The target was UDP-glycosyltransferase 88F3 from Vitis vinifera.

Target sequence: MAASCLYAPLEKVPLIFRDVKNDAIALNGDLKESKLPKMKDAIVLYPAPGIGHLVSMVELGKLILSLYDCEFSIIVLLTTGPFDSPATTSYIDRISQTTSSISFHRFPYLPFTASPTLSRLANMFEFLSLNDYNVLQSLQQLSKASSIRAVILDSFCTSAFPLARGLGIPCSN

Starting minibinder sequence: SKKSVFTLTITIEFSNGDVKTATAESPVDDPDFDFEDFDWSPFAKPIKELLKFIFDDDDRVVVVFISFKFHDED

The two are predicted to dock like this:
């Protein structure tokens, strides 16, 4: 019985590029014979909470824009919750005014009480996992307006990986 | 050397299980540096490779993890 199932959880992949068939946007992309309007290409960035992660990811977005000669947009997904820096809103406003190809999609505020028995890092991962519905909903909404070519996840945003992958892979259920 | 180092690591995992990884490092002379003043040019090559994978396959969504690490180099 060579086809017996061996489970091998994907446990050591802090950075993953995946070949993903985009069946979550099949309404937009798989109609290759049709004369659908071309949507602008987009790259989605999802930083971990905290101003340092946000700034680093935005600077990566600026580098990406400088290295590619075709027009596309950068869309930054942002959690809103107790990990936010006070400087976050003024930073976002400045970037939105100075870099028109970068936009921000902020999630609704998610209240979160850190467990005193967990490390700071473990509480961060839990907070991010609680935002998974917001990630899925945002990716579905954005895919209606843009051709999403990539989702770039901060290494702390591991729970969002299967949701981003699901954009490109058929779901038989 | 007692300089701080910023590391960018990009990992691509293909559907067949193959993995490609690119790493670039840049020394940081000032521990209070501002990322807006940071010289990103050492990372241009890894980012160009990423863009190749993003845009060379016209019917796929690429999912990428990015790690930003700041640490002291001993």
């Amino acid at each position: 019985m060579a086809a017996s199932c061996l489970y091998a959880p994907l446990e050591k992949v802090p950075l993953i590029f995946r070949d993903v068939k985009n069946d979550a946007i099949a309404l937009n992309g798989d109609l290759k014979e049709s004369k659908l309007p071309k949507m602008k290409d987009a790259i989605v960035l999802y930083p971990a909470p905290g101003i340092g992660h946000l700034v680093s990811m935005v600077e990566l977005g600026k580098l990406i824009l400088s290295l590619y000669d075709c027009e596309f947009s950068i869309i930054v997904l942002l959690t809103t919750g107790p990990f936010d820096s006070p400087a976050t809103t003024s930073y976002i406003d400045r970037i939105s005014q100075t870099t028109s190809s970068i936009s921000f999609h902020r999630f609704p505020y998610l209240p979160f009480t850190a467990s005193p028995t967990l490390s700071r890092l473990a509480n961060m991962f839990e907070f991010l996992s609680l935002n998974d519905y917001n990630v899925l909903q945002s990716l579905q909404q954005l895919s209606k307006a843009s051709s999403i070519r990539a989702v770039i996840l901060d290494s702390f945003c591991t729970s969002a990986f299967p949701l981003a992958r699901g954009l490109g892979i058929p779901c038989s259920n | 050397s007692k300089k701080s180092v910023f590391t960018l690591t990009i990992t691509i995992e293909f559907s067949n299980g193959d993995v490609k990884t690119a790493t670039a490092e840049s020394p940081v002379d000032d521990p209070d540096f501002d990322f807006e003043d940071f010289d990103w040019s050492p990372f241009a090559k890894p980012i160009k490779e990423l863009l190749k994978f993003i845009f060379d396959d016209d019917d796929r969504v690429v999912v990428v993890f990015i790690s930003f690490k700041f640490h002291d180099e001993d």

All structures and binding outcomes described here were predictions from a modeled interface, not measurements.

## Candidate 1: position 61

The starting design, the first reference, received the loop mutation valine 61 to glutamine. The valine had only grazed target residues Ile148 through Val151. The change was predicted to be harmless but was not kept. Glutamine hydrogen-bonded to the target's Ile148 backbone and lay against Arg149 and Ile169, gains perhaps offset as binder Ile54 lost target Ala150.

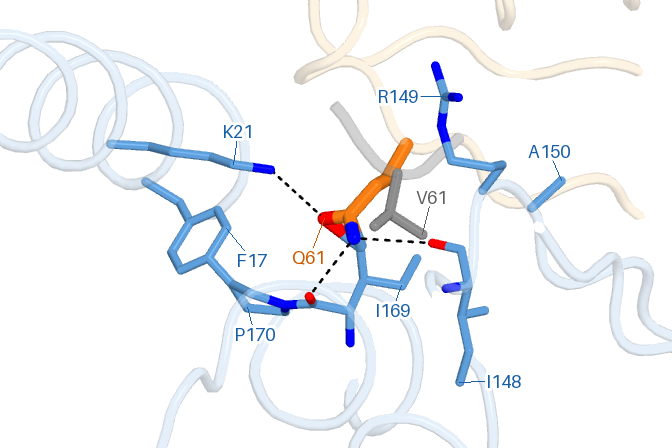
Valine 61 (gray) to glutamine (orange), with target residues in blue, including Ile148, Arg149 and Ile169. Throughout, dashed lines are the polar contacts of just the one model drawn; only those that persist from model to model count as bonds in the text.

## Candidate 2: position 36

Glutamate 36 to glutamine neutralized a binder loop residue that formed a salt bridge with target Arg94 but sat near the like-charged Glu59. The mutation was computed to be favorable, and this candidate became the reference. Glutamine made no lasting contact, so relief of repulsion may have outweighed the lost bridge in this pose.

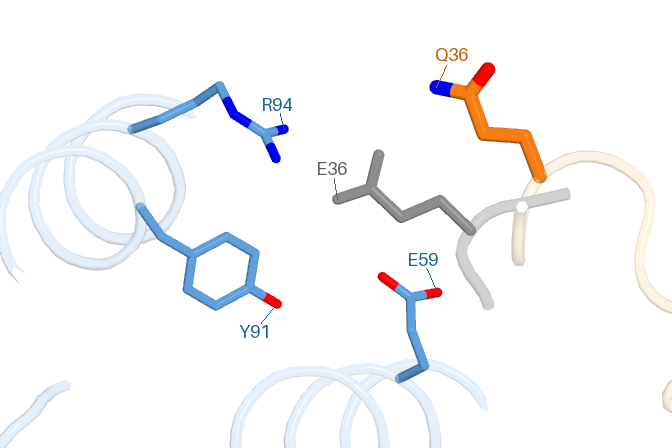
Glutamate 36 to glutamine, with target Glu59, Tyr91 and Arg94.

## Candidate 3: position 35

In the same loop, phenylalanine 35 to tyrosine added a hydroxyl to a ring resting on target Val55, Ser56 and Glu59. By the model, binding was about as likely as before, and the reference stood. Tyrosine settled against target Gly52 and Val55, apparently an even trade.

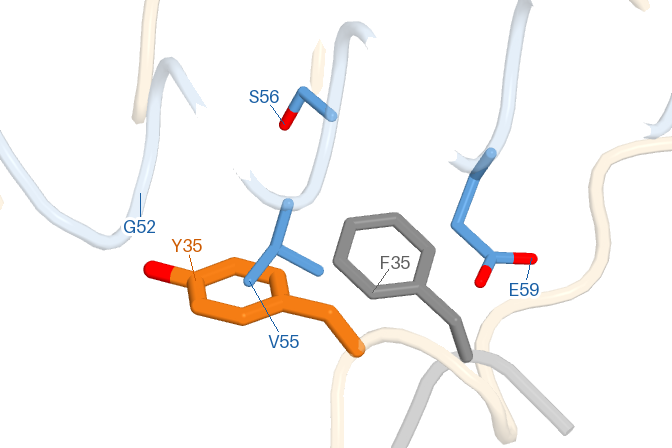
Phenylalanine 35 to tyrosine, with target Gly52, Val55, Ser56 and Glu59.

## Candidate 4: positions 13 and 36

Glutamate 13 to histidine, in the binder's first strand, accompanied the reversion of glutamine 36 to glutamate. Glu13 had touched target Phe161, while Gln36 had no steady partner. The pair was predicted to be helpful and was carried forward.

His13 stayed on target Phe161, and Glu36 regained its bridge to target Arg94, still close to Glu59. Binder Val62 and Val63 also reached target Arg165. A histidine ring plausibly suited an aromatic neighbor better than a carboxylate did, although that mutation was never made alone.

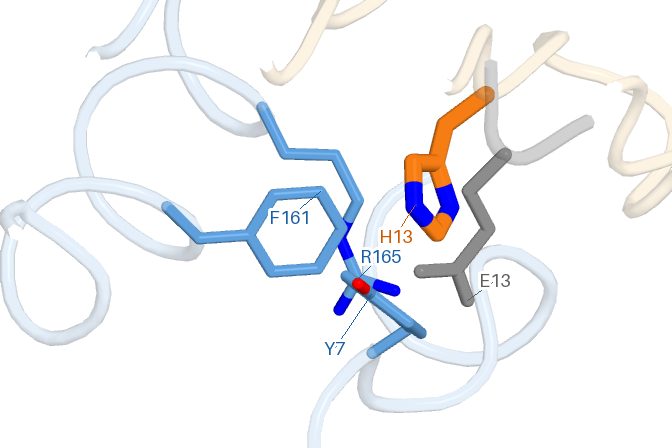
Glutamate 13 to histidine, with target Tyr7, Phe161 and Arg165.

## Candidate 5: positions 35 and 55

Phenylalanine 35 to tyrosine was combined with phenylalanine 55 to lysine. Phe35 had touched target Ser56, and Phe55, on the binder's helix, had nestled among target Asp41, Ile43, Tyr68, Phe72 and Arg149. The candidate was less likely to bind, by the model, and was set aside.

Tyr35 again met target Gly52 and Val55, while Lys55 retained only target Tyr68. Since the tyrosine had earlier appeared harmless, the likelier cause was replacing a ring with a flexible, charged chain in a partly aromatic pocket.

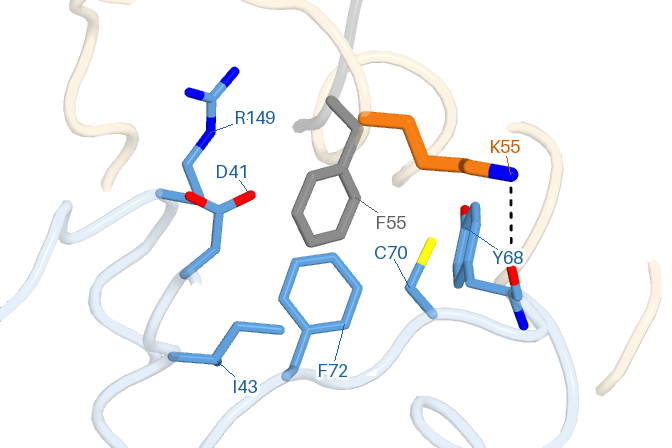
Phenylalanine 55 to lysine, with target Asp41, Ile43, Tyr68, Phe72 and Arg149.

## Candidate 6: positions 15 and 47

Serine 15 to tyrosine came with isoleucine 47 to methionine. The loop serine had no stable contact, whereas the helical isoleucine lay against target Leu60, Leu63, Ile64 and Leu67. The pair was computed to be strongly unfavorable and was dropped.

Tyr15 hydrogen-bonded to the target backbone at Arg165 and Gly168, but Met47 held only target Leu60 and Leu63. Methionine may have fitted the hydrophobic patch less well, or tyrosine may have pulled the binder out of place; the effects could not be separated.

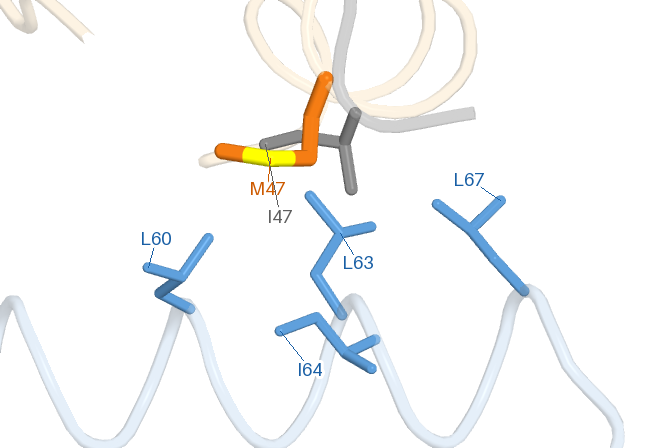
Isoleucine 47 to methionine, with target Leu60, Leu63, Ile64 and Leu67.

## Candidate 7: position 36

Glutamate 36 to histidine again removed the binder carboxylate beside target Glu59 and Arg94. It was predicted to be harmless, leaving the reference unchanged. Like glutamine, histidine found no steady partner. Attraction and repulsion may have nearly canceled for glutamate, and the contacts did not explain why only glutamine had brought a gain.

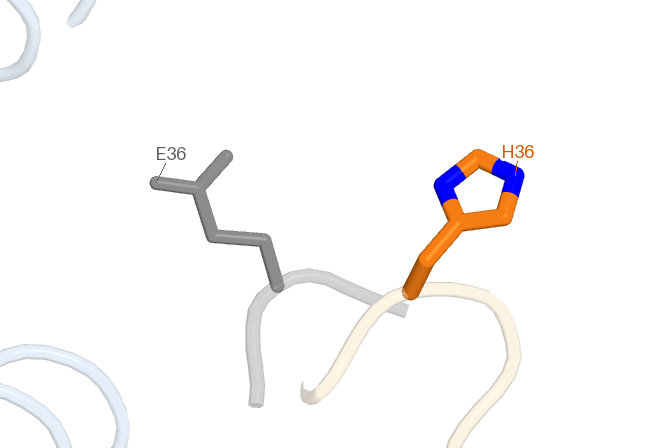
Glutamate 36 to histidine, with the old binder overlaid on the new pose and no target residue near enough to draw.

## Candidate 8: position 43

Phenylalanine 43 to tryptophan enlarged a binder helix residue that had no persistent target contact. By the model, this candidate was much less likely to bind, and it was discarded. Tryptophan gained no steady contact either, while binder Ala44 and Leu51 lost target Leu67, and binder Ile54 lost target Ile43. The larger ring probably disturbed the seating of the helix.

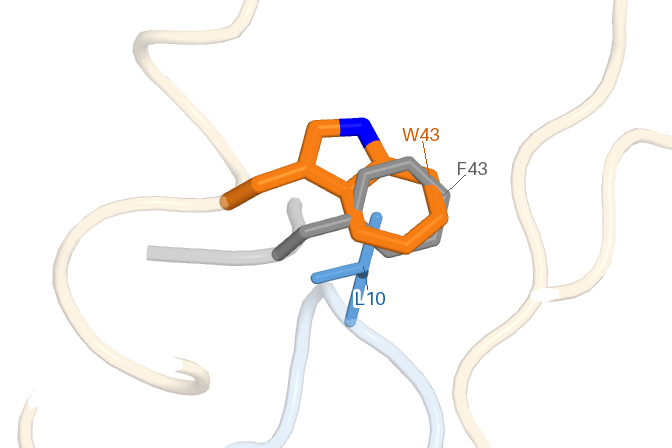
Phenylalanine 43 to tryptophan, with target Leu6 and the old binder overlaid on the new pose.

## Candidate 9: position 63

Valine 63 to tyrosine altered the binder's third strand, which paired with a target strand through backbone hydrogen bonds. The valine had fitted among target Leu153, Phe161, Ala164 and Arg165. The mutation was predicted to be very harmful and was not retained. Tyrosine kept only Leu153, and binder Phe65 lost target Phe161, suggesting a recess too small for the ring.

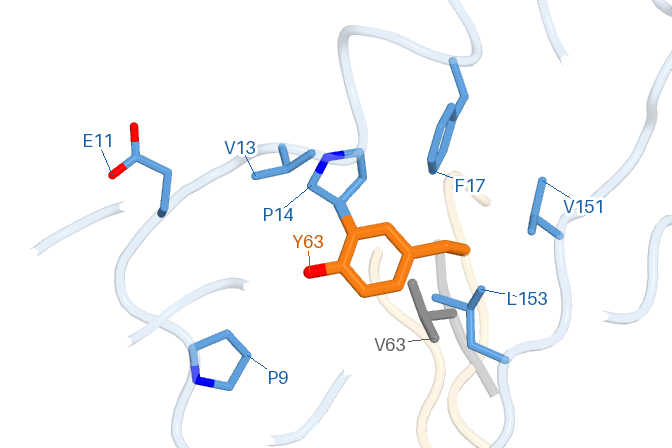
Valine 63 to tyrosine, with target residues including Pro14, Phe17, Val151 and Leu153.

## Candidate 10: position 67

Farther along that strand, serine 67 to lysine lengthened a side chain that scarcely reached target Ser155. The result was computed to be favorable and became the reference. Lysine rested against Ser155, so its long aliphatic stem may have supplied packing that serine could not.

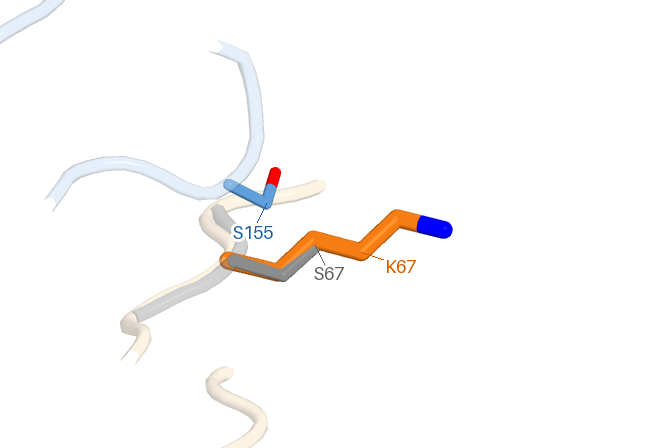
Serine 67 to lysine, with target Ser155 and the old binder overlaid on the new pose.

## Candidate 11: positions 54 and 55

Isoleucine 54 to lysine and phenylalanine 55 to alanine changed neighbors on the binder's helix. Both had touched target Ile43 and Arg149, with the isoleucine also reaching Ala150 and the phenylalanine Asp41, Tyr68 and Phe72. Together the mutations were predicted to be very harmful, and neither was kept.

Lys54 merely brushed target Arg149, and Ala55 had no steady contact. Lost hydrophobic bulk and a positive charge beside arginine could both have contributed.

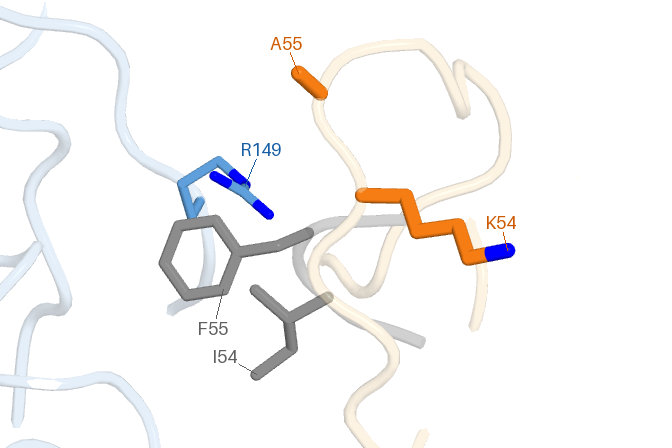
Isoleucine 54 to lysine and phenylalanine 55 to alanine, with target Arg149 and the old binder overlaid on the new pose.

## Candidate 12: position 61

Valine 61 to arginine replaced a loop residue in light contact with target Arg149 and Ala150. Binding became far less likely, by the model, so valine stayed. Arginine only skimmed target Ile148, Arg149, Arg165 and Gly168. Because neutral glutamine had been tolerated here, repulsion from the two target arginines was a plausible cause.

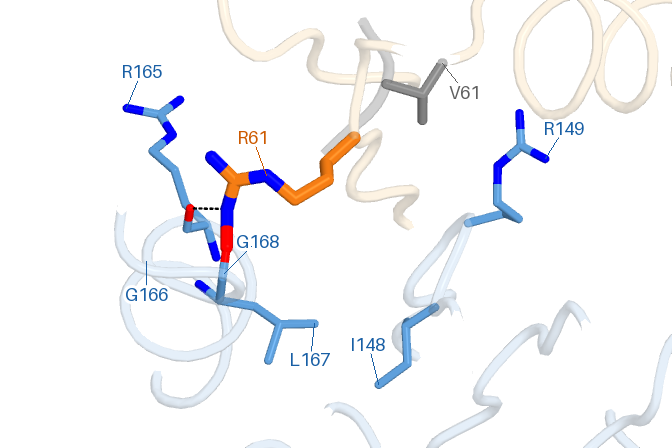
Valine 61 to arginine, with target Ile148, Arg149, Arg165 and Gly168 and the old binder overlaid on the new pose.

## Candidate 13: position 65

Phenylalanine 65 to methionine removed a third-strand ring lying on target Leu153, Thr158 and Phe161. The mutation was computed to be neutral and was not adopted. Methionine kept Leu153 and Phe161 and exchanged Thr158 for Ser155, suggesting that nonpolar bulk mattered more than aromaticity.

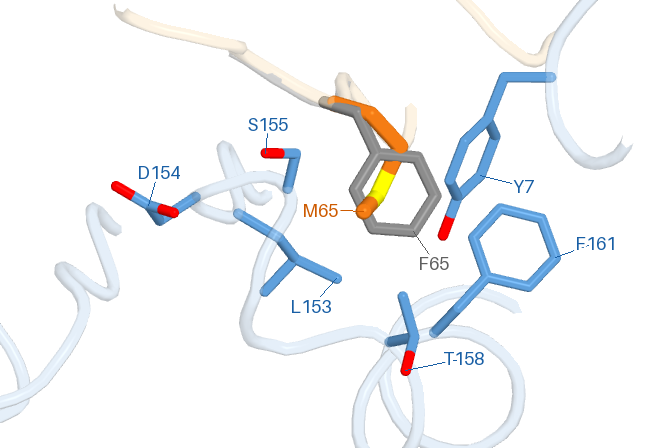
Phenylalanine 65 to methionine, with target Leu153, Ser155, Thr158 and Phe161 and the old binder overlaid on the new pose.

## Candidate 14: position 43

Phenylalanine 43 to tryptophan recurred, now in the reference carrying Lys67, where the phenylalanine just grazed target Leu63. It was again computed to be strongly unfavorable and was dropped. Tryptophan had no stable partner, binder Ala44 lost target Leu67, and binder Ile47 lost target Leu60 and Ile64. This too pointed to a displaced helix.

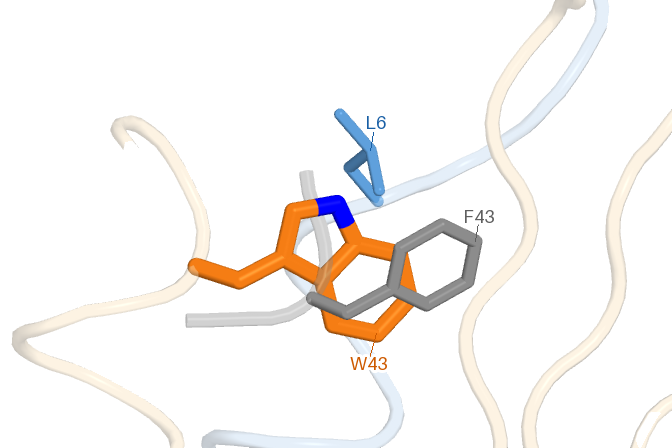
Phenylalanine 43 to tryptophan, with target Leu6.

## Candidate 15: position 35

Phenylalanine 35 to lysine put a charge on the binder loop where the ring had touched target Ser56. The mutation was predicted to be helpful and was kept. Lysine preserved that contact, while binder Asp58 gained a backbone hydrogen bond to target Arg149 and binder Val61 reached target Gly168. A positive charge may have suited the nearby target Glu59, although no salt bridge appeared.

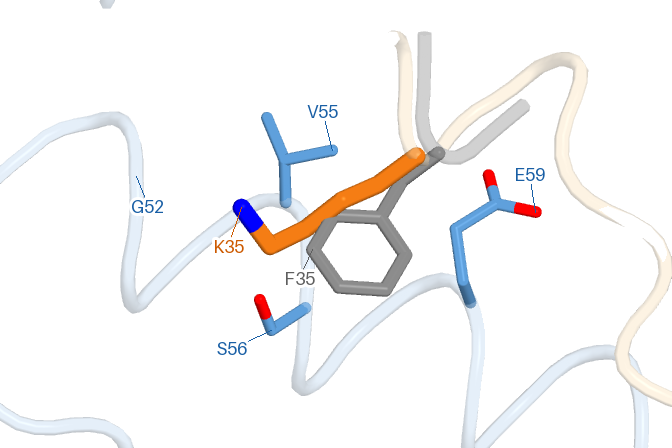
Phenylalanine 35 to lysine, with target Gly52, Val55, Ser56 and Glu59.

## What the predictions favored

Candidate 15 was the best overall, with a confidently modeled interface, and was predicted to be far more likely to bind than the start. It carried glutamate 13 to histidine, phenylalanine 35 to lysine and serine 67 to lysine.

Final sequence: SKKSVFTLTITIHFSNGDVKTATAESPVDDPDFDKEDFDWSPFAKPIKELLKFIFDDDDRVVVVFIKFKFHDED

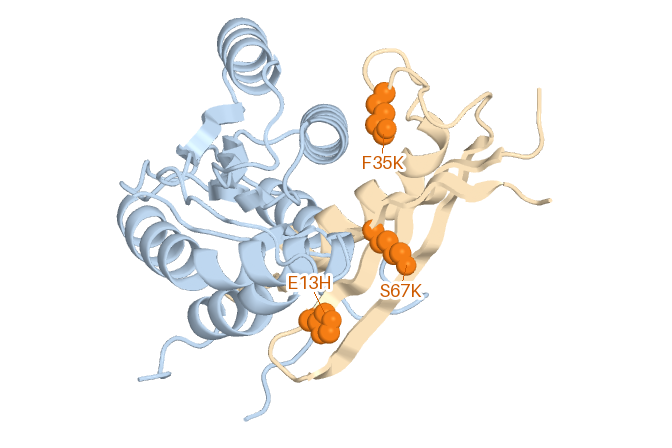
The final complex, with the target pale blue, the binder pale orange and side chains that differ from the start as orange spheres.

The predictions favored a binder with two anchors. One was a hydrophobic helix face, with Ala44, Ile47 and Leu51 covering the target's Leu60 to Tyr68 stretch, and bulky, nonpolar Ile54 and Phe55 against target Ile43 and Arg149. The other was a strand whose Val62, Val64 and Ile66 paired with the target backbone from Arg149 to Ser155. That strand did best with compact valine at 63, phenylalanine or methionine at 65, and lysine at 67. Around these anchors, the model preferred lysine at binder position 35 and histidine at 13, the latter introduced alongside Glu36, whose salt bridge appeared dispensable.

The binder changes to avoid, by the model, were larger rings at 43 and 63, arginine at 61 beside the target's own arginines, and combinations that thinned the hydrophobic packing at 47, 54 or 55.